Biochemist: The target is a heavy metal transport/detoxification protein from Actinomycetes, or possibly one domain of it: MLSSTPRTFIGSTTFTVTGMTCGHCQRAVAEEISAVDGVESVTVDPASGTVTVTADRPVDRADIAAAVDEAGYALVP

The starting design is a 77-residue minibinder: SRRAFRRAVRRLFVEQLRALVREVRAREGVPKHVARERIYELLRRSPEAREAMIREARRLLGPEAEEVMREHLRELN

Structure prediction before any mutation:
């Protein structure tokens, strides 16, 4: 295996989102991620195109990817 | 608990947004992010649309859900 990144996370993890360069798109991303079970809070940094997700229970990284896709965007691997 | 209830209302809000987005996409053939922005604009400008969402939250989750849904809707302004 070429990656050692754990499938799940707890606490704060930062993701890079493609195409998230405007204020309106950050609301959509934050809303979809906030609906994922185990997510306590979401902070978006539009200047860097990143989102920081705080989980109070183990959260599957695939669920974050799916939430971002539902908002109309994609995670950078 | 109060946190679990507030998460349930947020999930309902996100699910209602998803349903509206799907409907706009089916009718107009636009990308997800375009459809979502049109729904945000409708909710910002239409008290009737906002009240419909609040009534549905009350119907599904009880009268305490009204104020939580109003908070979500105020954040759009």
């Amino acid at each position: 295996m070429l990656s050692s990144t754990p499938r799940t996370f707890i606490g704060s993890t930062t993701f890079t989102v493609t195409g998230m360069t405007c204020g309106h798109c950050q609301r959509a991303v934050a809303e979809e991620i906030s609906a994922v079970d185990g997510v306590e809070s979401v902070t978006v940094d539009p200047a860097s195109g990143t989102v920081t997700v705080t989980a109070d229970r183990p959260v599957d990284r695939a669920d974050i990817a799916a939430a971002v896709d539902e908002a109309g965007y994609a995670l950078v691997p | 608990s109060r946190r679990a209830f507030r998460r349930a209302v947020r999930r309902l809000f996100v699910e209602q947004l998803r349903a509206l987005v799907r409907e706009v996409r089916a009718r107009e053939g636009v990308p997800k992010h375009v459809a979502r922005e049109r729904i945000y604009e409708l909710l910002r400008r239409s008290p009737e649309a906002r009240e419909a969402m609040i009534r549905e939250a009350r119907r599904l989750l009880g009268p305490e859900a009204e104020e939580v849904m109003r908070e979500h809707l105020r954040e759009l302004n």

Where do they meet?

Structural biologist: Mainly along the binder's helices 1 and 2, which face two target helices, one carrying R27, A28, E31, E32, S34 and A35, the other D69 and E70. The site is largely acidic. All structures and effects on binding here are predictions rather than measurements, and may be mistaken.

Biochemist: What happens in the first round, with R36→I in the binder's helix 2?

Structural biologist: It ranks worse than the start. R36 rests against target A28 and E32 and forms salt bridges with E31 and E32. Isoleucine cannot pair with those acids, which may be why the variant has no reliable placement.

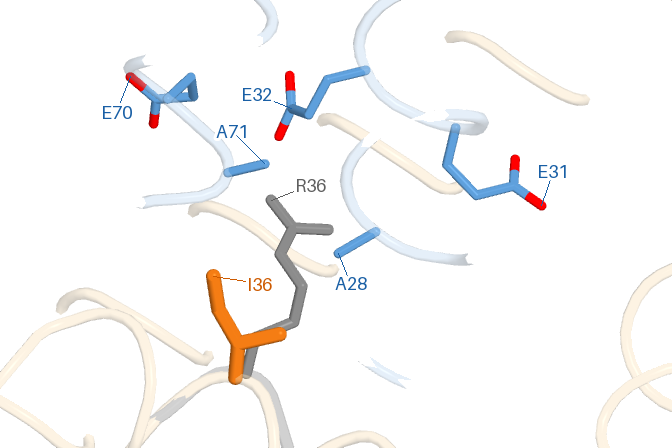
R36→I near target A28, E31 and E32, with the old side chain gray, the new one orange and target residues blue. Only one of the repeated predictions is pictured each time, with dashes for its possible hydrogen bonds; the text counts only contacts that most of the models share.

Biochemist: And V14→D, in helix 1?

Structural biologist: Predicted affinity decreases sharply. V14 nestles against target E31, E32 and A35. The variant's position is uncertain, but aspartate would bring a negative charge beside two glutamates, probably repelling them.

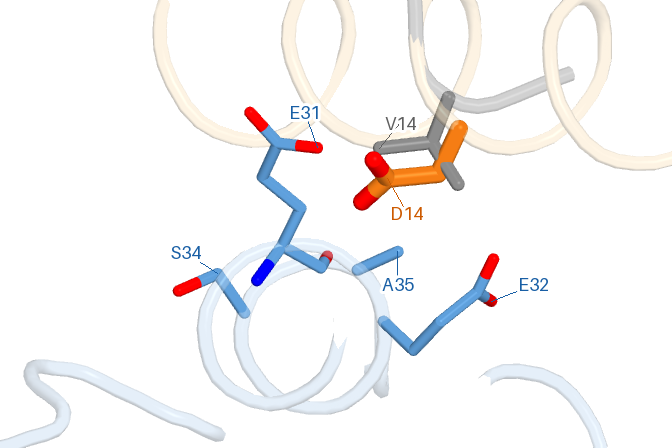
V14→D with target E31, E32 and A35.

Biochemist: How does R36→K fare?

Structural biologist: It ranks far worse, and no dependable binding mode emerges. Lysine keeps the charge, so bridging target E31 and E32 may depend on arginine's broad guanidinium group, with its several hydrogen-bond donors.

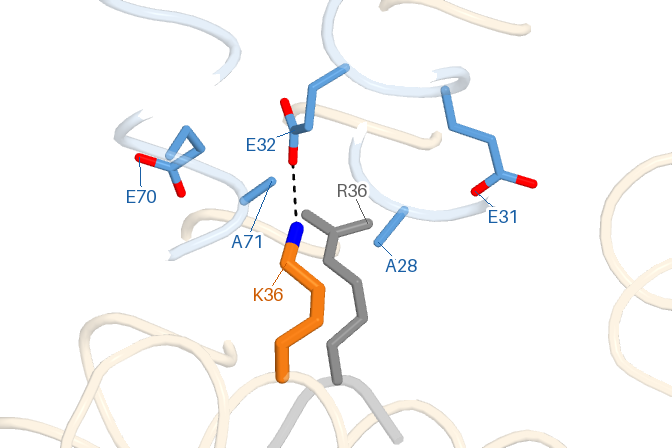
R36→K beside target A28, E31 and E32.

Biochemist: What about Y40→K, in helix 2?

Structural biologist: That gives a large decrease in predicted affinity. Y40 lies against target R27 and E31 and hydrogen-bonds to E31. The new contacts are unclear, but a flexible lysine probably cannot replace the ring's flat surface.

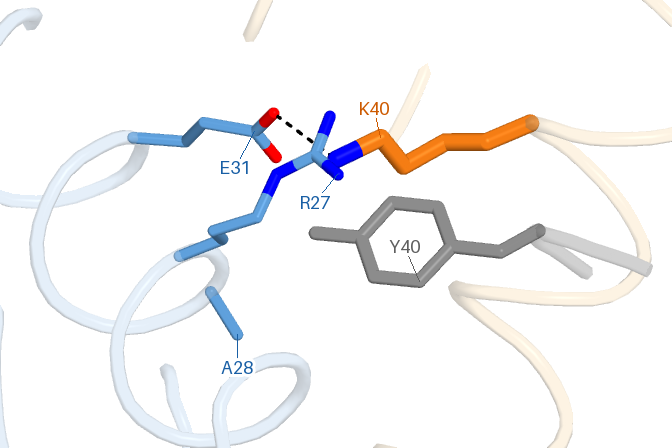
Y40→K with target R27, A28 and E31.

Biochemist: In helix 1, what does R18→E do?

Structural biologist: The design ranks far worse. R18 touches target E32 and E70, forming a salt bridge with E32. Reversing the charge likely turns attraction into repulsion, though the variant cannot be placed with confidence.

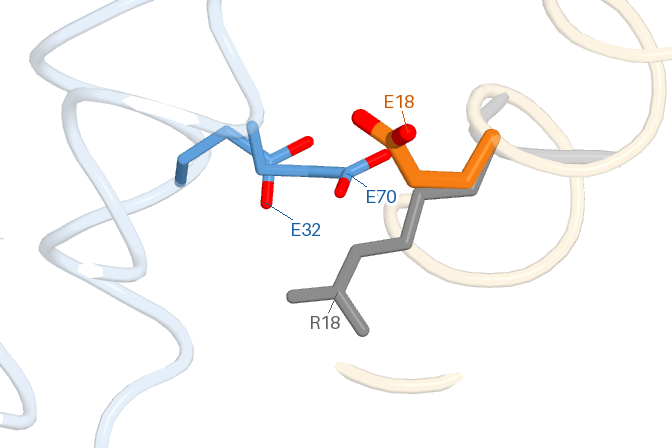
R18→E, laid onto the starting design's pose, with target E32 and E70.

Biochemist: And the uncharged R18→M?

Structural biologist: It also ranks far worse, with an uncertain pose. Methionine is long and would not repel target E32, which suggests that losing the salt bridge is costly in itself.

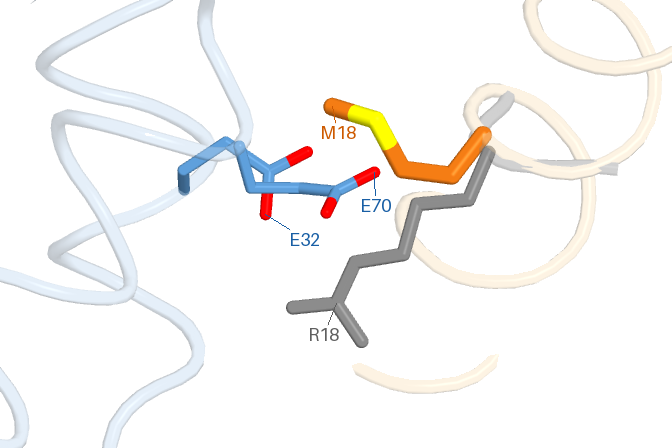
R18→M, superimposed on the starting design's pose, near target E32 and E70.

Biochemist: What comes of Y40→M?

Structural biologist: Predicted affinity decreases steeply, and the docking is doubtful. Methionine offers neither a ring to lay against target R27 nor a hydroxyl for E31. As with lysine, either loss could matter.

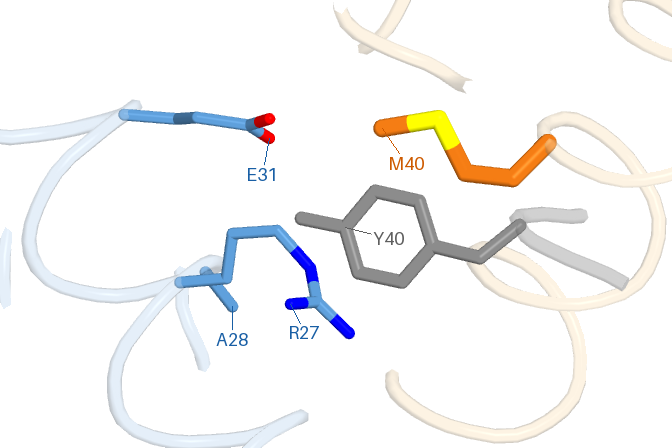
Y40→M beside target R27, A28 and E31.

Biochemist: How about K32→N, in helix 2?

Structural biologist: It ranks worse, so the start remains the current lead. K32 forms salt bridges with target D69 and E70, hydrogen-bonds to the D69 backbone and touches E70 and G72. Short, neutral asparagine presumably cannot sustain that network, though its own contacts are unresolved.

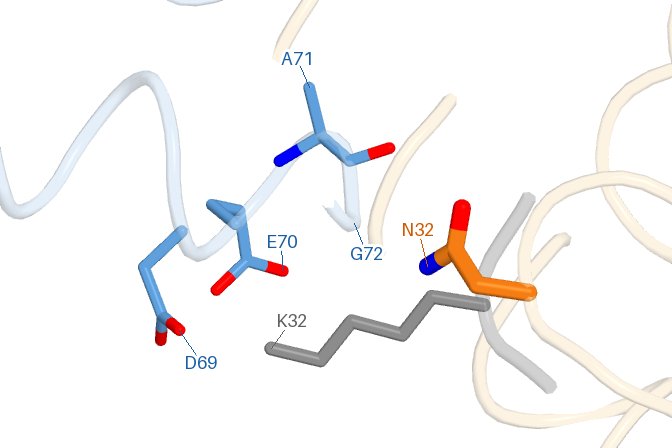
K32→N with target D69, E70 and G72.

Biochemist: The next round has E75→A, in helix 4. What happens?

Structural biologist: This ranks better and becomes the current lead. Position 75 hydrogen-bonds to target R27 through its own backbone both before and after, so the contacts don't explain the gain. Alanine's preference for helices might contribute.

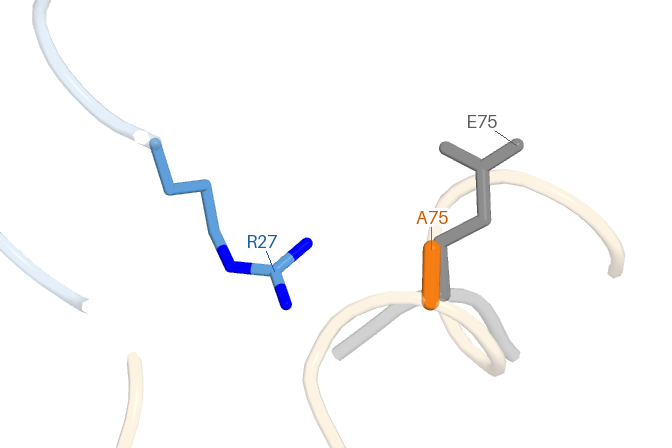
E75→A next to target R27.

Biochemist: With A75 carried forward, what does F13→Y do in helix 1?

Structural biologist: Predicted affinity increases, and the mutation is kept. Phenylalanine already leans on target E31. Tyrosine preserves that contact and adds a hydrogen bond to the same glutamate, the likely source of the gain.

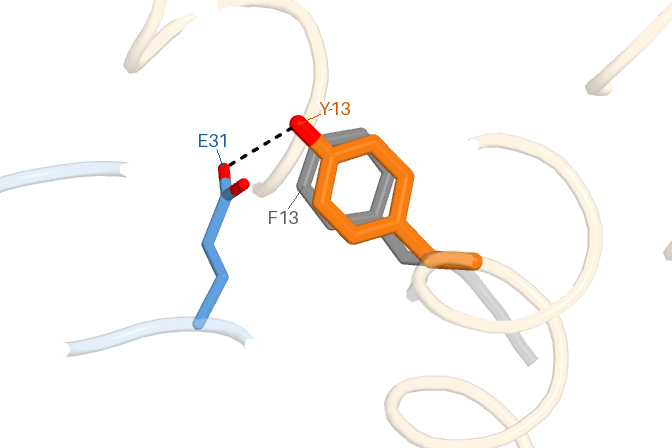
F13→Y next to target E31.

Biochemist: And R18→Y on that background?

Structural biologist: It ranks far worse than the current lead, with no trustworthy pose. Tyrosine can donate a hydrogen bond, but that apparently cannot stand in for arginine's charge beside target E32 and E70.

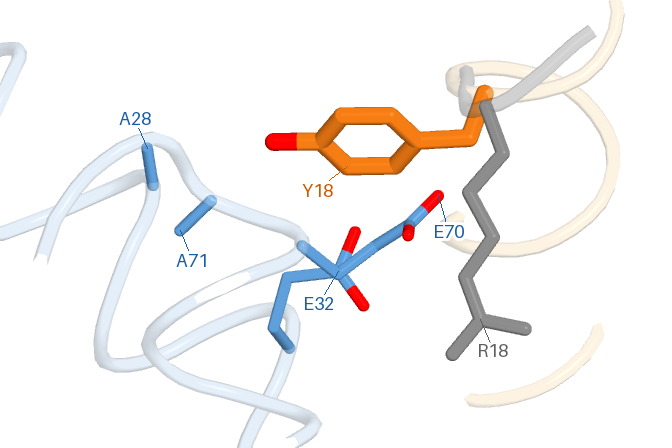
R18→Y among target A28, E32, E70 and A71.

Biochemist: What about R18→P?

Structural biologist: Predicted affinity decreases greatly, and the binder's placement is unsure. Proline cannot form the salt bridge to target E32 and, lacking a backbone amide hydrogen, may also distort helix 1.

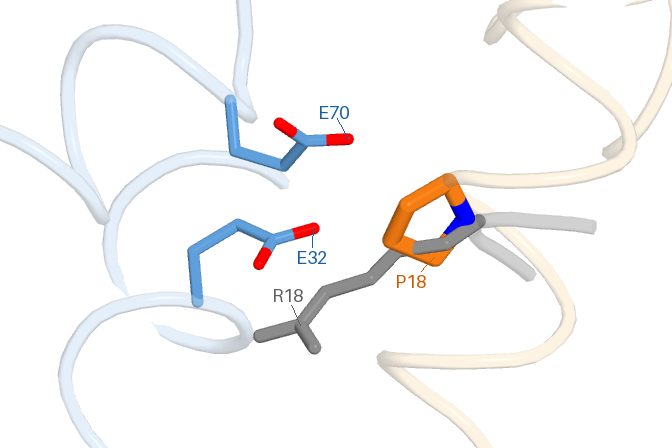
R18→P with target E32 and E70.

Biochemist: How does V14→Y compare?

Structural biologist: Far worse in rank. Valine fits against target E31, E32 and A35, where a bulky ring may crowd the helices apart. That is an inference, since the variant yields no convincing arrangement.

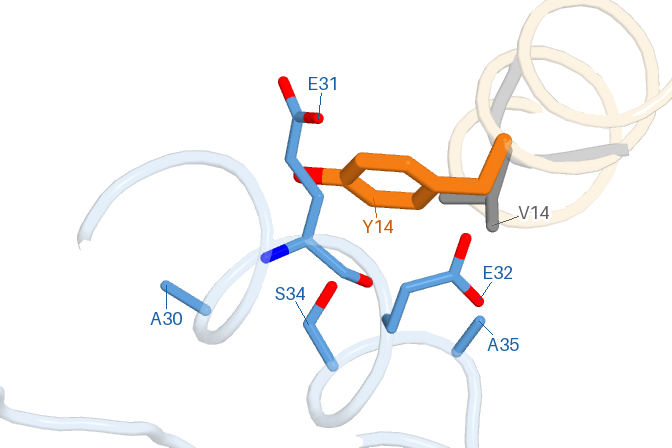
V14→Y, laid onto the earlier design's pose, near target E31, E32 and A35.

Biochemist: And K32→G?

Structural biologist: This ranks far worse too. Glycine makes no lasting contact, giving up the salt bridges to target D69 and E70, and binder H33 loses its hold on target Y73. Binder R7 gains a salt bridge with target E40, and binder R10 a hydrogen bond to the target's V39 backbone, but these apparently cannot compensate.

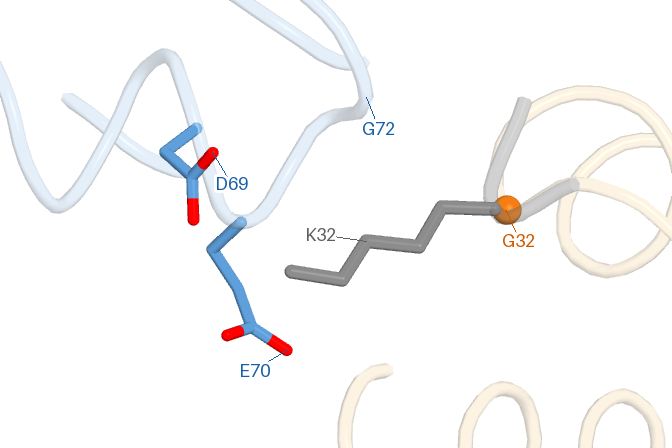
K32→G beside target D69, E70 and G72.

Biochemist: What does L76→Y do in helix 4?

Structural biologist: The ranking is about unchanged, so the current lead keeps leucine. Both side chains rest on target R27. Tyrosine adds a hydrogen bond to it, but the one from binder A75's backbone disappears, perhaps making an even trade.

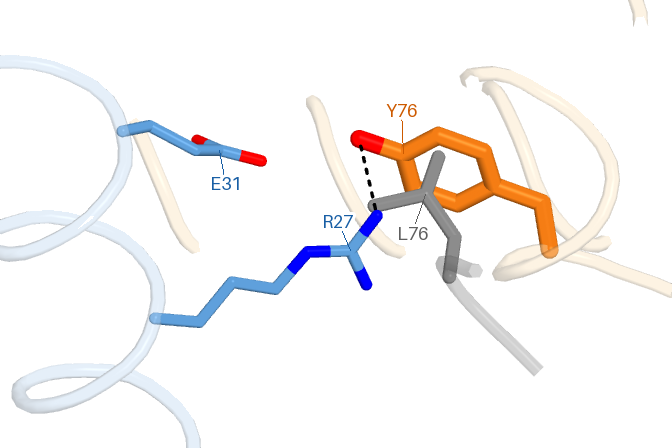
L76→Y with target R27 and E31.

Biochemist: What about R10→F, in helix 1?

Structural biologist: Predicted affinity increases, and F10 joins the current lead. R10 touches target S34 and hydrogen-bonds to its side chain and backbone. Phenylalanine instead spreads across target E31, S34 and A35, plausibly burying more surface.

Other shifts may contribute. Binder R7 exchanges a salt bridge with target D56 for hydrogen bonds to the backbone of target S34 and V36, and binder Y40 gains contact with target A28. Meanwhile, binder V14 loses contact with target E32, and binder E37 its hydrogen bond to target H24.

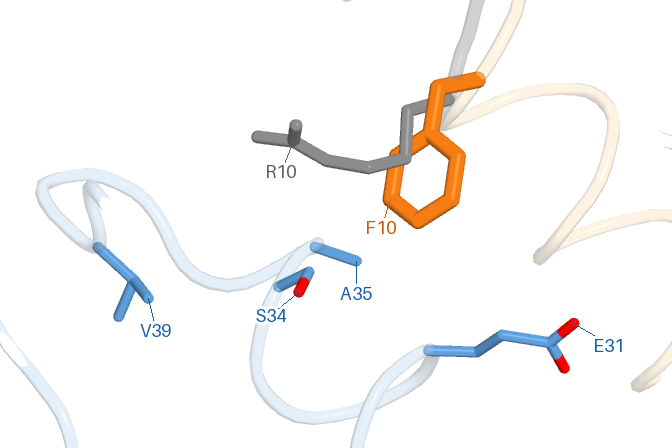
R10→F with target E31, S34 and A35.

Biochemist: And Y13→I?

Structural biologist: It ranks far worse, so Y13 stays. Tyrosine's packing and hydrogen bond with target E31 both vanish, and isoleucine finds no consistent partner, probably because it is too short. Binder E37 and R44 gain hydrogen bonds to target H24, and R44 no longer sits near the like-charged target R27, but this seems insufficient.

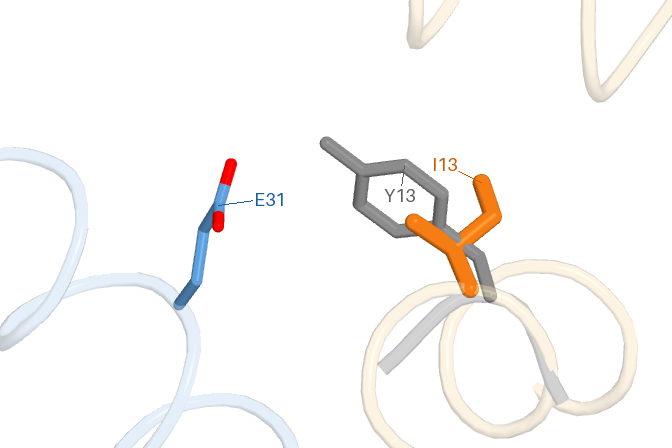
Y13→I next to target E31.

Biochemist: Which design ranks best overall?

Structural biologist: The one carrying E75→A, F13→Y and R10→F, which ranks far better than the start and has a confidently predicted interface: SRRAFRRAVFRLYVEQLRALVREVRAREGVPKHVARERIYELLRRSPEAREAMIREARRLLGPEAEEVMREHLRALN

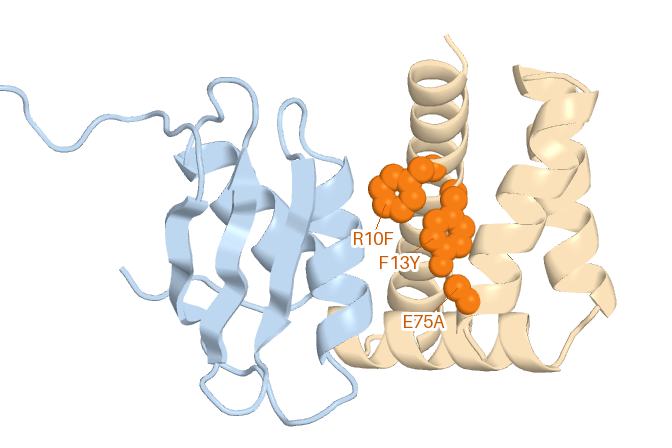
The final complex, with the target pale blue, the binder pale orange and the side chains of binder F10, Y13 and A75 as orange spheres.

Biochemist: So what does this target want from a binder?

Structural biologist: The predictions favor long, positive side chains facing its acids: binder R18 at target E32, R36 at target E31 and E32, and K32 at target D69 and E70. They also favor aromatic rings around target E31, with binder Y13 and Y40 donating hydrogen bonds and F10 extending over target S34 and A35. Compact valine suits binder position 14, alanine is preferred to glutamate at 75, and leucine and tyrosine do about equally well at 76.

They argue against an acid or a bulky ring at binder position 14, removing the rings at 13 or 40, and giving up the positive charge at 18, 32 or 36. Charge alone appears insufficient at 36, where even lysine ranks far below arginine.